# A nanobody against a RelE/ParE family toxin

A tryptophan, the only one in the target, lies on a strand at the binding site, between a phenylalanine and a tyrosine in the sequence. The target is a type II toxin-antitoxin system RelE/ParE family toxin from the Parcubacteria group, and the binder is a nanobody. All structures and binding changes described here are computed predictions, with none measured.

Target sequence: MDKIKKFLRKRTQKEKEILLGILGLLEKREFFGLQIKKLRGTSYYRVRHGRFRIIFWYNKNNDFEVEKIEYRKESTYKDL

Starting nanobody: QVQLVESGGGSVQAGGSLRLSCAASGYTSSIDDMAWFRQAPGKGDERVAVIDVRTGSTNYADSVKGRFTISQDNAKNTVYLQMNSLKPEDTALYYCASFGKPGPNTPQTNWGQGTQVTVSS

The two are predicted to dock like this:
């Protein structure tokens, strides 16, 4: 999936390792300790870890699919 | 632990209508959303319509907006797809899915076997 590779190019090494770890857990269906939410009105789920938001689902063949990976920028108090 | 059974498929002429049904049984209290997907010959799966079964909110693929309506009968644990103004390009295997709140061990995803819809010109 080229979406994941494209996103990873812009990440630090530590960020890549964290993200790939989470993606591996989702692919293996090892959910304990992950913050997973069902996105109501869709077929998607979202996992949140630190600044990362991963939108995903499992298709008819039970294959893991990533719809979107977002990186939330650091919030600053001055942006009131 | 959720079973989904589709019915109502068949053959119609272009411009016709069909209503598909998807009856859910088993652990239906876990279901948040139900959806209709379709797979045409030689093509990938298309998400056609989604209903949030708790709020009634719906979403549709652009290809079917204005022609298809997803609805539910909560007393029967059933969702429907009313398909109007059918076109030959709507020919596909239609199948339903349920998507539930994640449990301790897994997102809850269930798939039906499908019902064939064929639209002749």
């Amino acid at each position: 999936m080229d979406k994941i590779k494209k996103f990873l190019r812009k990440r630090t090494q530590k960020e890549k390792e964290i993200l790939l770890g989470i993606l591996g857990l989702l692919e293996k269906r090892e959910f304990f300790g992950l913050q997973i939410k069902k996105l109501r009105g869709t077929s998607y789920y979202r996992v949140r870890h630190g600044r990362f938001r991963i939108i995903f689902w499992y298709n008819k063949n039970n294959d893991f699919e990533v719809e979107k990976i977002e990186y939330r920028k650091e919030s600053t108090y001055k942006d009131l | 632990q959720v079973q989904l059974v589709e019915s109502g498929g068949g053959s119609v002429q272009a411009g016709g209508s069909l209503r598909l049904s998807c009856a859910a049984s088993g652990y239906t209290s876990s279901i948040d959303d139900m959806a209709w997907f379709r797979q045409a010959p030689g093509k990938g799966d298309e998400r056609v319509a989604v209903i949030d079964v708790r709020t009634g909110s719906t979403n549709y693929a652009d290809s079917v907006k204005g022609r298809f309506t997803i609805s539910q009968d909560n007393a029967k644990n059933t969702v429907y797809l009313q398909m109007n103004s059918l076109k030959p390009e709507d020919t596909a295997l239609y199948y339903c899915a349920s998507f539930g709140k994640p449990g301790p061990n897994t997102p809850q995803t269930n798939w039906g076997q499908g019902t064939q819809v064929t639209v002749s010109s």

Numbering is sequential along each chain. In the starting model, the nanobody's CDR1 and CDR2 meet the target's K38 and the loop that follows it, CDR3 lies against an aromatic patch around the target's Y45, and framework residues reach the target's W57 and K60. Each mutant is made from the working design, the best so far, and compared with it.

## 1. D32G

The binder's D32, in CDR1, packs against the target's K38 and R40. In the computational screen, D32G is predicted to weaken binding and is set aside. Glycine makes no steady contact, and the binder's R54 also leaves R40. Removing the side chain probably leaves these long, basic residues less well supported.

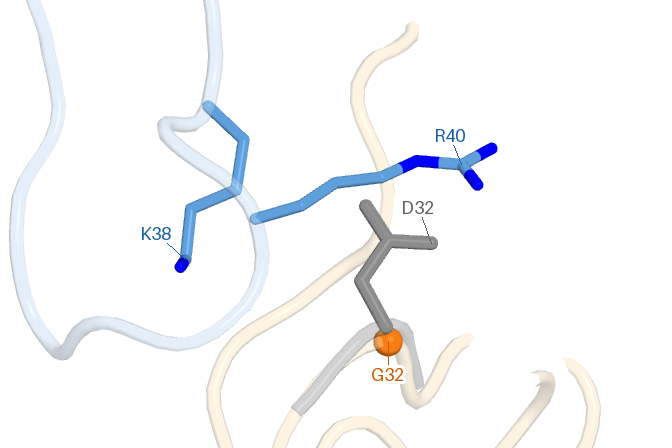
D32G beside the target's K38 and R40, with the old side chain in gray, the new one in orange and target residues in blue. In every panel, a dashed line is a polar contact in that particular model; the text counts only contacts that most of the models share.

## 2. T109Q

In CDR3, the binder's T109 only grazes the target's Y45 and Y58. T109Q is predicted to bind more tightly and becomes the working design. Glutamine packs against both tyrosines and hydrogen-bonds to the backbone of Y58, suggesting that its longer side chain spans a gap that threonine cannot.

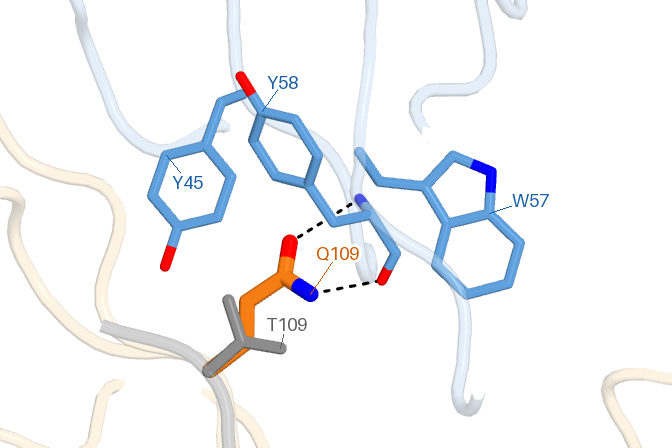
T109Q with the target's Y45, W57 and Y58.

## 3. D32G

With Q109 in place, the binder's D32 still rests on the target's K38 and R40. Against this working design, the D32G mutant is expected to be the weaker binder and is dropped. Both contacts again disappear, and the added grip in CDR3 apparently does not make them dispensable.

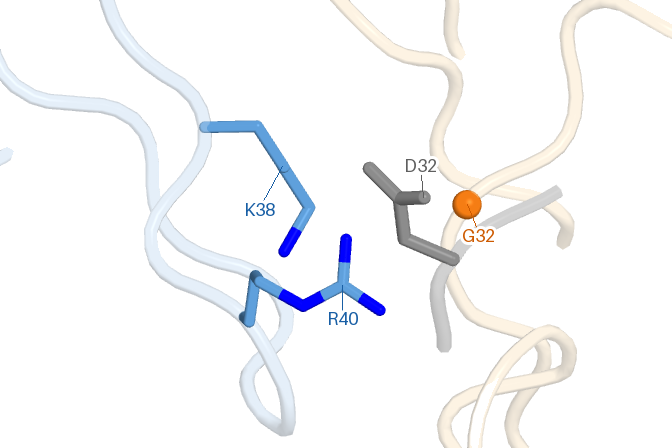
D32G near the target's K38 and R40.

## 4. T106V

The binder's T106, in CDR3, lies against the target's F31. Introducing T106V leaves the predicted affinity about the same, so threonine stays. Valine, similar in shape, keeps the contact, which suggests that the threonine hydroxyl contributes little.

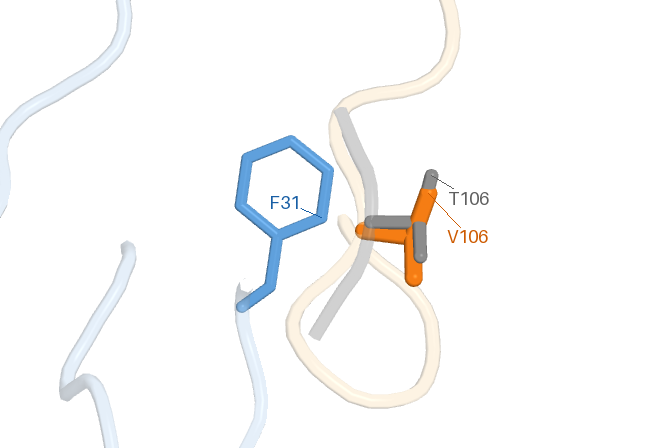
T106V beside the target's F31.

## 5. S57A

The binder's S57, in CDR2, has no steady contact with the target. S57A is predicted to leave binding essentially unchanged and is not kept. Alanine makes no contact either, so the lost hydroxyl probably has no role at the interface.

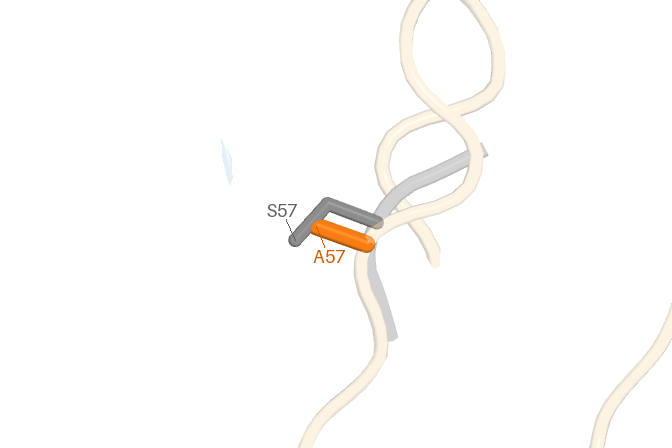
S57A, with no target residue close enough to draw.

## 6. P107W

The binder's P107, in CDR3, sits among the target's F31, I36, Y45, F56 and Y58. P107W is predicted to loosen binding and is discarded. Tryptophan touches the same residues, but the binder's P102 loses the target's I36 and its T106 loses F31. The bulky ring may displace neighbouring parts of the loop from a patch that proline already fits.

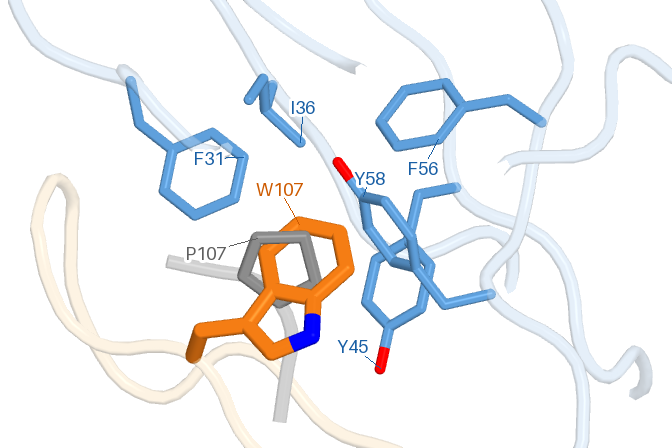
P107W among the target's F31, I36, Y45, F56 and Y58.

## 7. G100I

The binder's G100, in CDR3, hydrogen-bonds through its backbone to the target's Y45. The G100I mutant is modelled as a weaker binder than the working design, so glycine remains. The bond survives and the binder's D52 gains packing on the target's R40, so the contacts do not explain the result. A branched side chain may strain a backbone shape that glycine adopts easily.

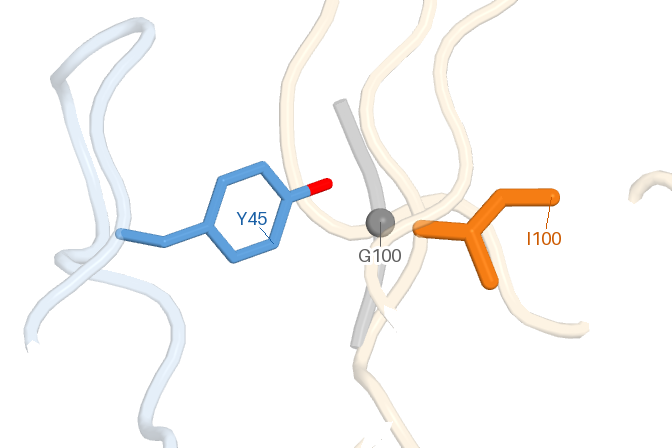
G100I beside the target's Y45.

## 8. F99L

The binder's F99, in CDR3, packs against the target's K38, S43 and W57. Introducing F99L sharply lowers the predicted affinity, and the edit is dropped. Leucine retains K38 and S43 but loses W57. Hydrophobicity alone seems insufficient without the reach and flat face of the aromatic ring.

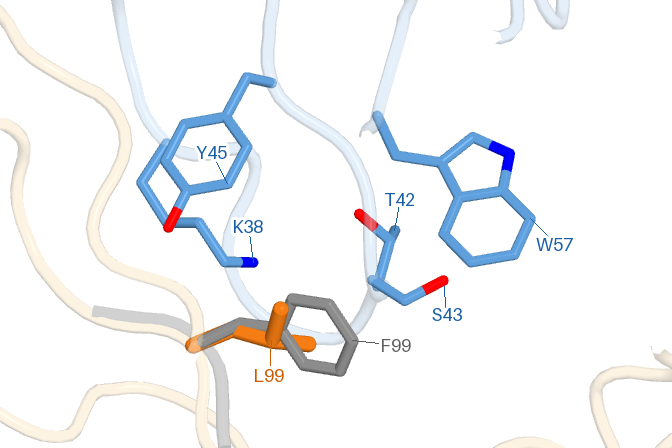
F99L with the target's K38, T42, S43, Y45 and W57.

## 9. T28I

The binder's T28, in CDR1, makes no lasting contact with the target. In the screen, T28I is predicted to have little effect on binding and is not adopted. Isoleucine also stays clear of the target, so its extra hydrophobic surface presumably finds no partner.

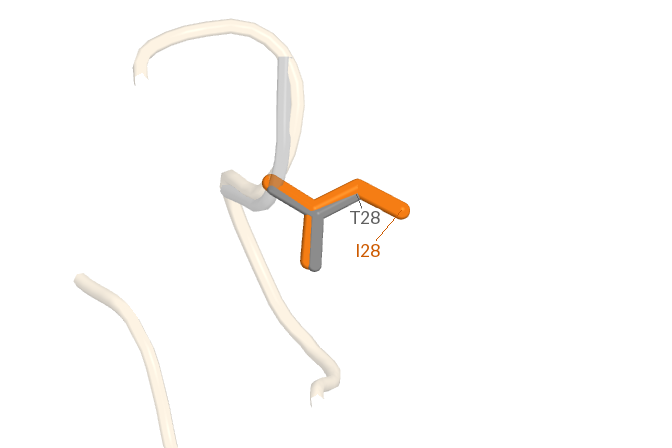
T28I, with no target residue near enough to show.

## 10. D52G

In CDR2, the binder's D52 forms a salt bridge with the target's R40. D52G is predicted to bind less tightly, and aspartate is retained. Glycine has no steady contact, making the lost charge pair the likely cause.

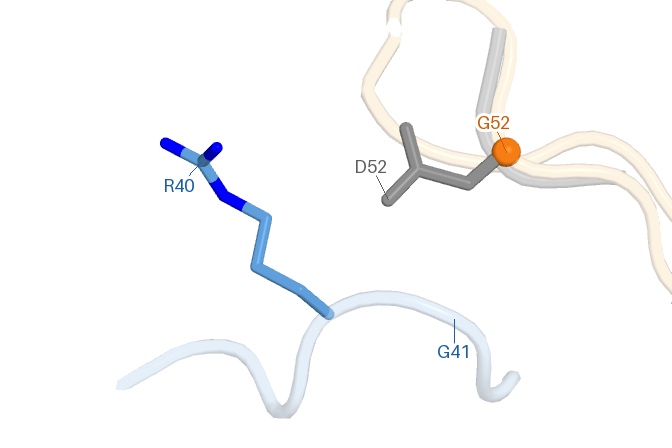
D52G near the target's R40 and G41.

## 11. P102L

The binder's P102, in CDR3, packs against the target's I36, K37 and Y45. The P102L mutant is expected to be the stronger binder and becomes the working design, now T109Q+P102L. Leucine itself makes no steady contact. Elsewhere, the binder's K101 gains a hydrogen bond to the backbone of the target's I36, its Q39 bonds to the target's K60, and its D52 packs on the target's R40. The benefit therefore seems indirect: removing proline's backbone constraint may let the loop settle differently.

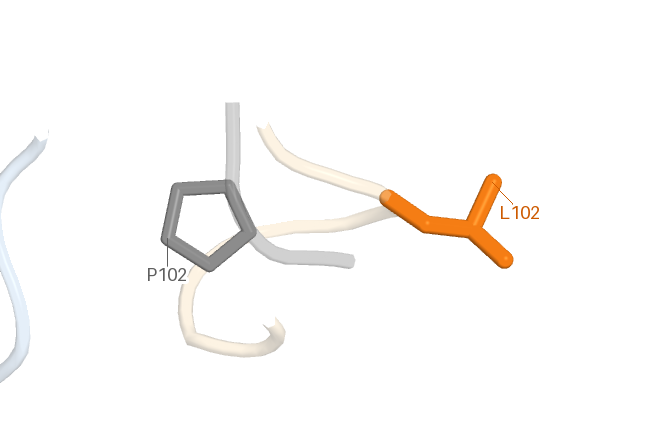
P102L, with the old binder laid onto the new pose and no target residue close enough to draw.

## 12. F99L

In the new working design, the binder's F99 still touches the target's K38, S43 and W57. Introducing F99L here greatly reduces the predicted affinity, so phenylalanine stays. W57 is again lost. The binder's L102 now reaches the target's F31, Y45 and F56, but its K101 loses the I36 bond, and both K101 and D32 leave the target's K38. The new packing apparently cannot replace what the ring provides.

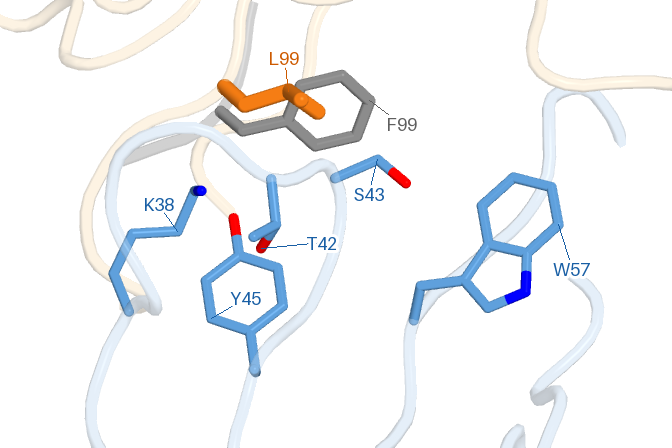
F99L amid the target's K38, T42, S43, Y45 and W57.

## 13. F99D

This edit puts an acid at the binder's F99, against the target's K38, S43 and W57. F99D is predicted to weaken binding greatly and is discarded. Aspartate, like leucine, misses W57 and forms no salt bridge with K38. The binder's D33 loses packing on K38, while its R47 loses packing on S43 and a bond to the target's Y44. New bonds from the binder's Q109 and W111 to the target backbone do not compensate, again suggesting a need for the ring.

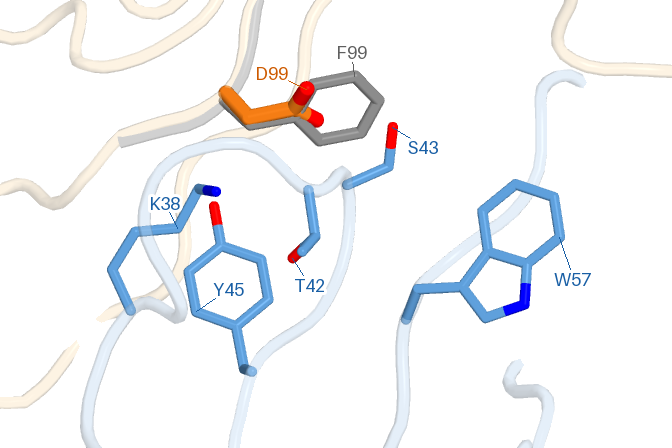
F99D with the target's K38, T42, S43, Y45 and W57.

## 14. S57A

The binder's S57 remains out of steady contact in the working design. S57A is practically indistinguishable from it in predicted binding and is not kept. Alanine contacts nothing, and the bond between the binder's Q39 and the target's K60 disappears, hinting that this bond matters little.

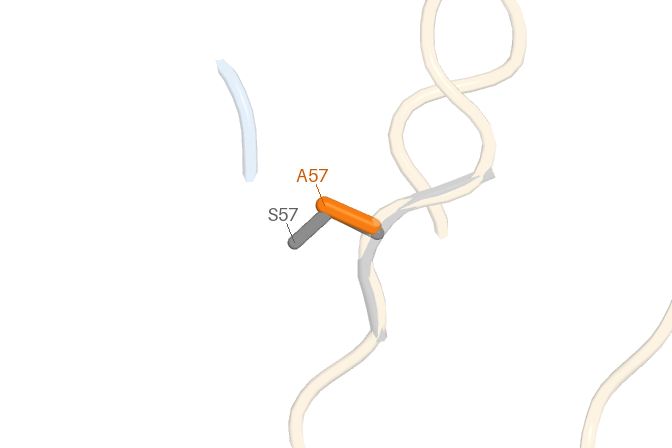
S57A, with no target residue in drawing range.

## 15. T106S

The binder's T106 continues to rest on the target's F31. The T106S mutant is modelled as about as good a binder, and threonine remains. Serine keeps the contact, although the binder's N105 loses a bond to the backbone of the target's I36. Together with valine, this suggests that several small side chains serve here.

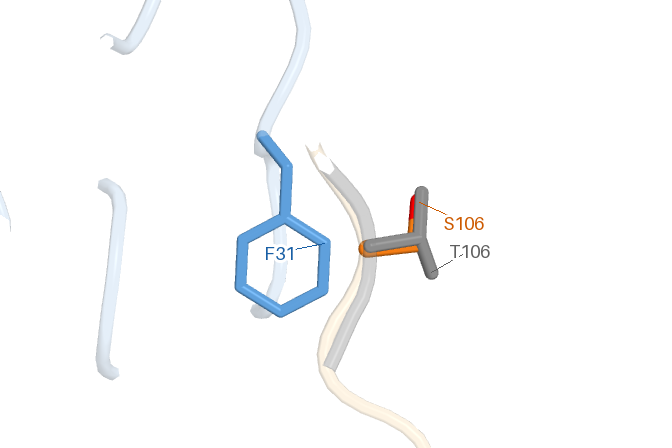
T106S beside the target's F31.

## 16. D32Y

This edit replaces the binder's D32, which packs on the target's K38 and R40, with an aromatic residue. Introducing D32Y roughly maintains the predicted affinity, and the working design stands. Tyrosine keeps both contacts, though the binder's R54 leaves R40 and its Q39 loses the target's K60. Since glycine fares worse, packing probably matters more than charge at this position.

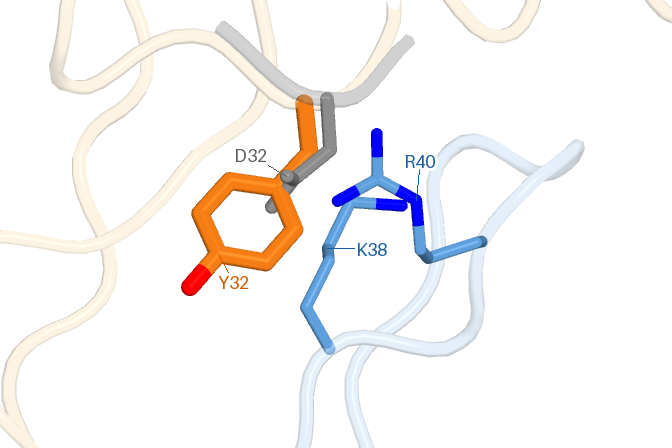
D32Y against the target's K38 and R40.

## 17. Q109E

The binder's Q109 packs on the target's Y45 and Y58 and bonds to the Y58 backbone. Q109E is predicted to leave binding about the same and is not adopted. Glutamate keeps the Y58 packing and gains a salt bridge with the target's R29, but gives up Y45 and the backbone bond. The binder's Q39 also loses the target's K60. The gain and losses may roughly cancel.

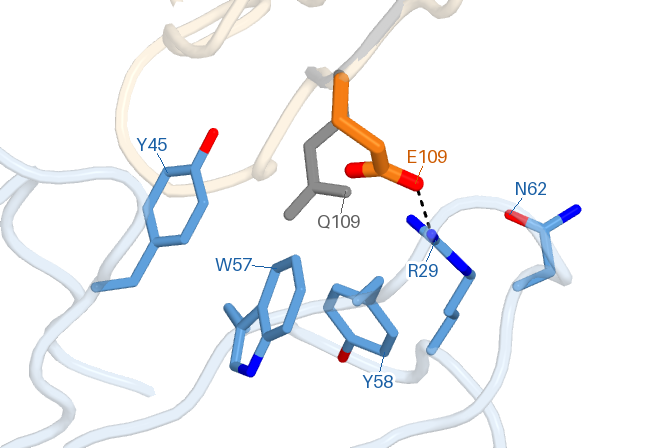
Q109E with the target's R29, Y45, W57, Y58 and N62.

## 18. Q108E

The binder's Q108, in CDR3, hydrogen-bonds through its backbone to the target's Y45. Q108E is predicted to bind much as the working design does, so glutamine stays. Glutamate preserves the bond, as expected for a contact made by the main chain.

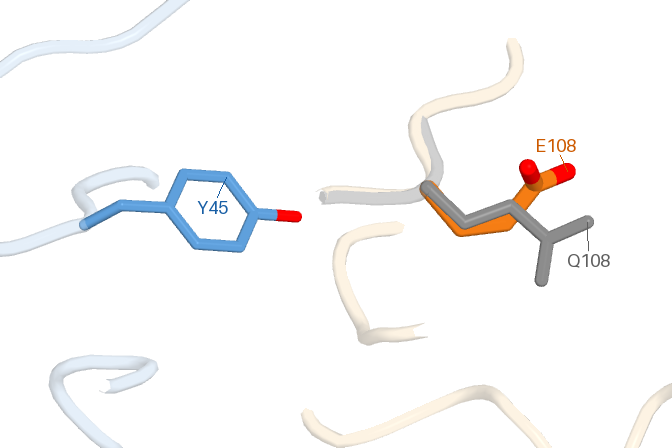
Q108E beside the target's Y45.

## 19. D52K

The binder's D52 packs against the target's R40 and forms a salt bridge with it. Compared with the working design, D52K is expected to be the weaker binder and is dropped. Lysine touches R40 and the target's G41 but cannot pair with arginine's positive charge. The binder's D32 takes up a salt bridge with R40, while its D33 loses packing on the target's K38 and its R54 leaves R40. With the glycine result, this points to a preference for an acid here.

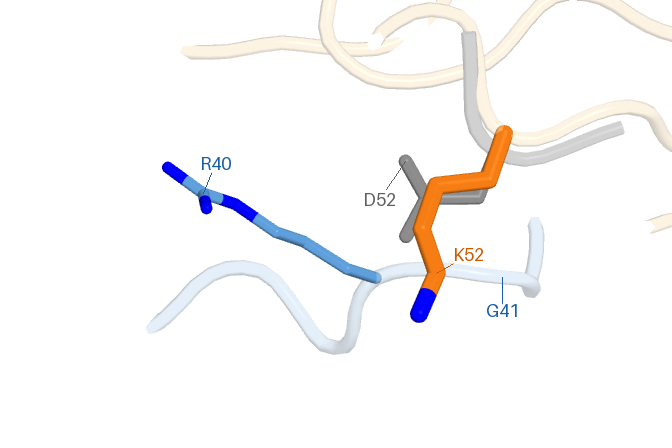
D52K near the target's R40 and G41.

## What the target wants from a binder

The best design is T109Q+P102L, which is predicted to bind far better than the starting nanobody, with a confidently modelled interface.

Final nanobody: QVQLVESGGGSVQAGGSLRLSCAASGYTSSIDDMAWFRQAPGKGDERVAVIDVRTGSTNYADSVKGRFTISQDNAKNTVYLQMNSLKPEDTALYYCASFGKLGPNTPQQNWGQGTQVTVSS

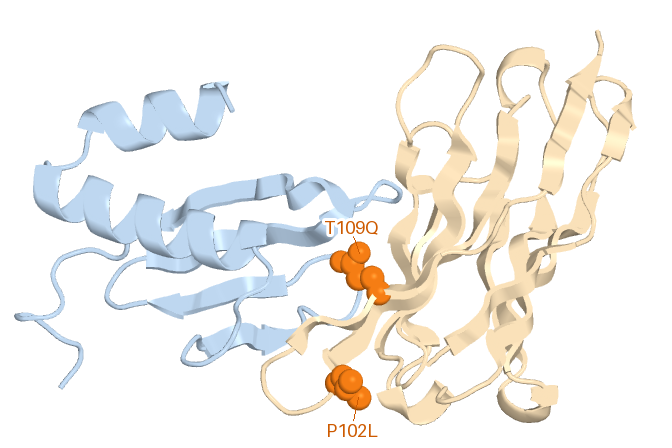
The whole final complex, with the target in pale blue, the binder in pale orange and the side chains that differ from the start as orange spheres.

Around the target's W57 and Y45, the predictions favor close-fitting side chains in CDR3. The binder's F99 is the most sensitive position tested, and its ring appears necessary to reach W57. Proline suits the hydrophobic patch at binder position 107, glycine suits 100, and a longer polar residue, glutamine or glutamate, reaches the target's Y58 from 109. Leucine is preferred to proline at 102, probably through loop shape.

At the target's basic K38 and R40, the predictions favor an acid at binder position 52 and a side chain that can pack at 32, whether aspartate or tyrosine. The binder's D33 also pairs with K38, and its framework residues F37, R47, Y95 and W111 extend the modelled interface, though none of these is tested by an edit.

Binder positions 28, 57, 106 and 108 tolerate the edits tried without predicted gain. The predictions argue against stripping the side chain from 32 or 52, placing a positive charge at 52, adding bulk at 100 or 107, and above all giving up the aromatic ring at 99.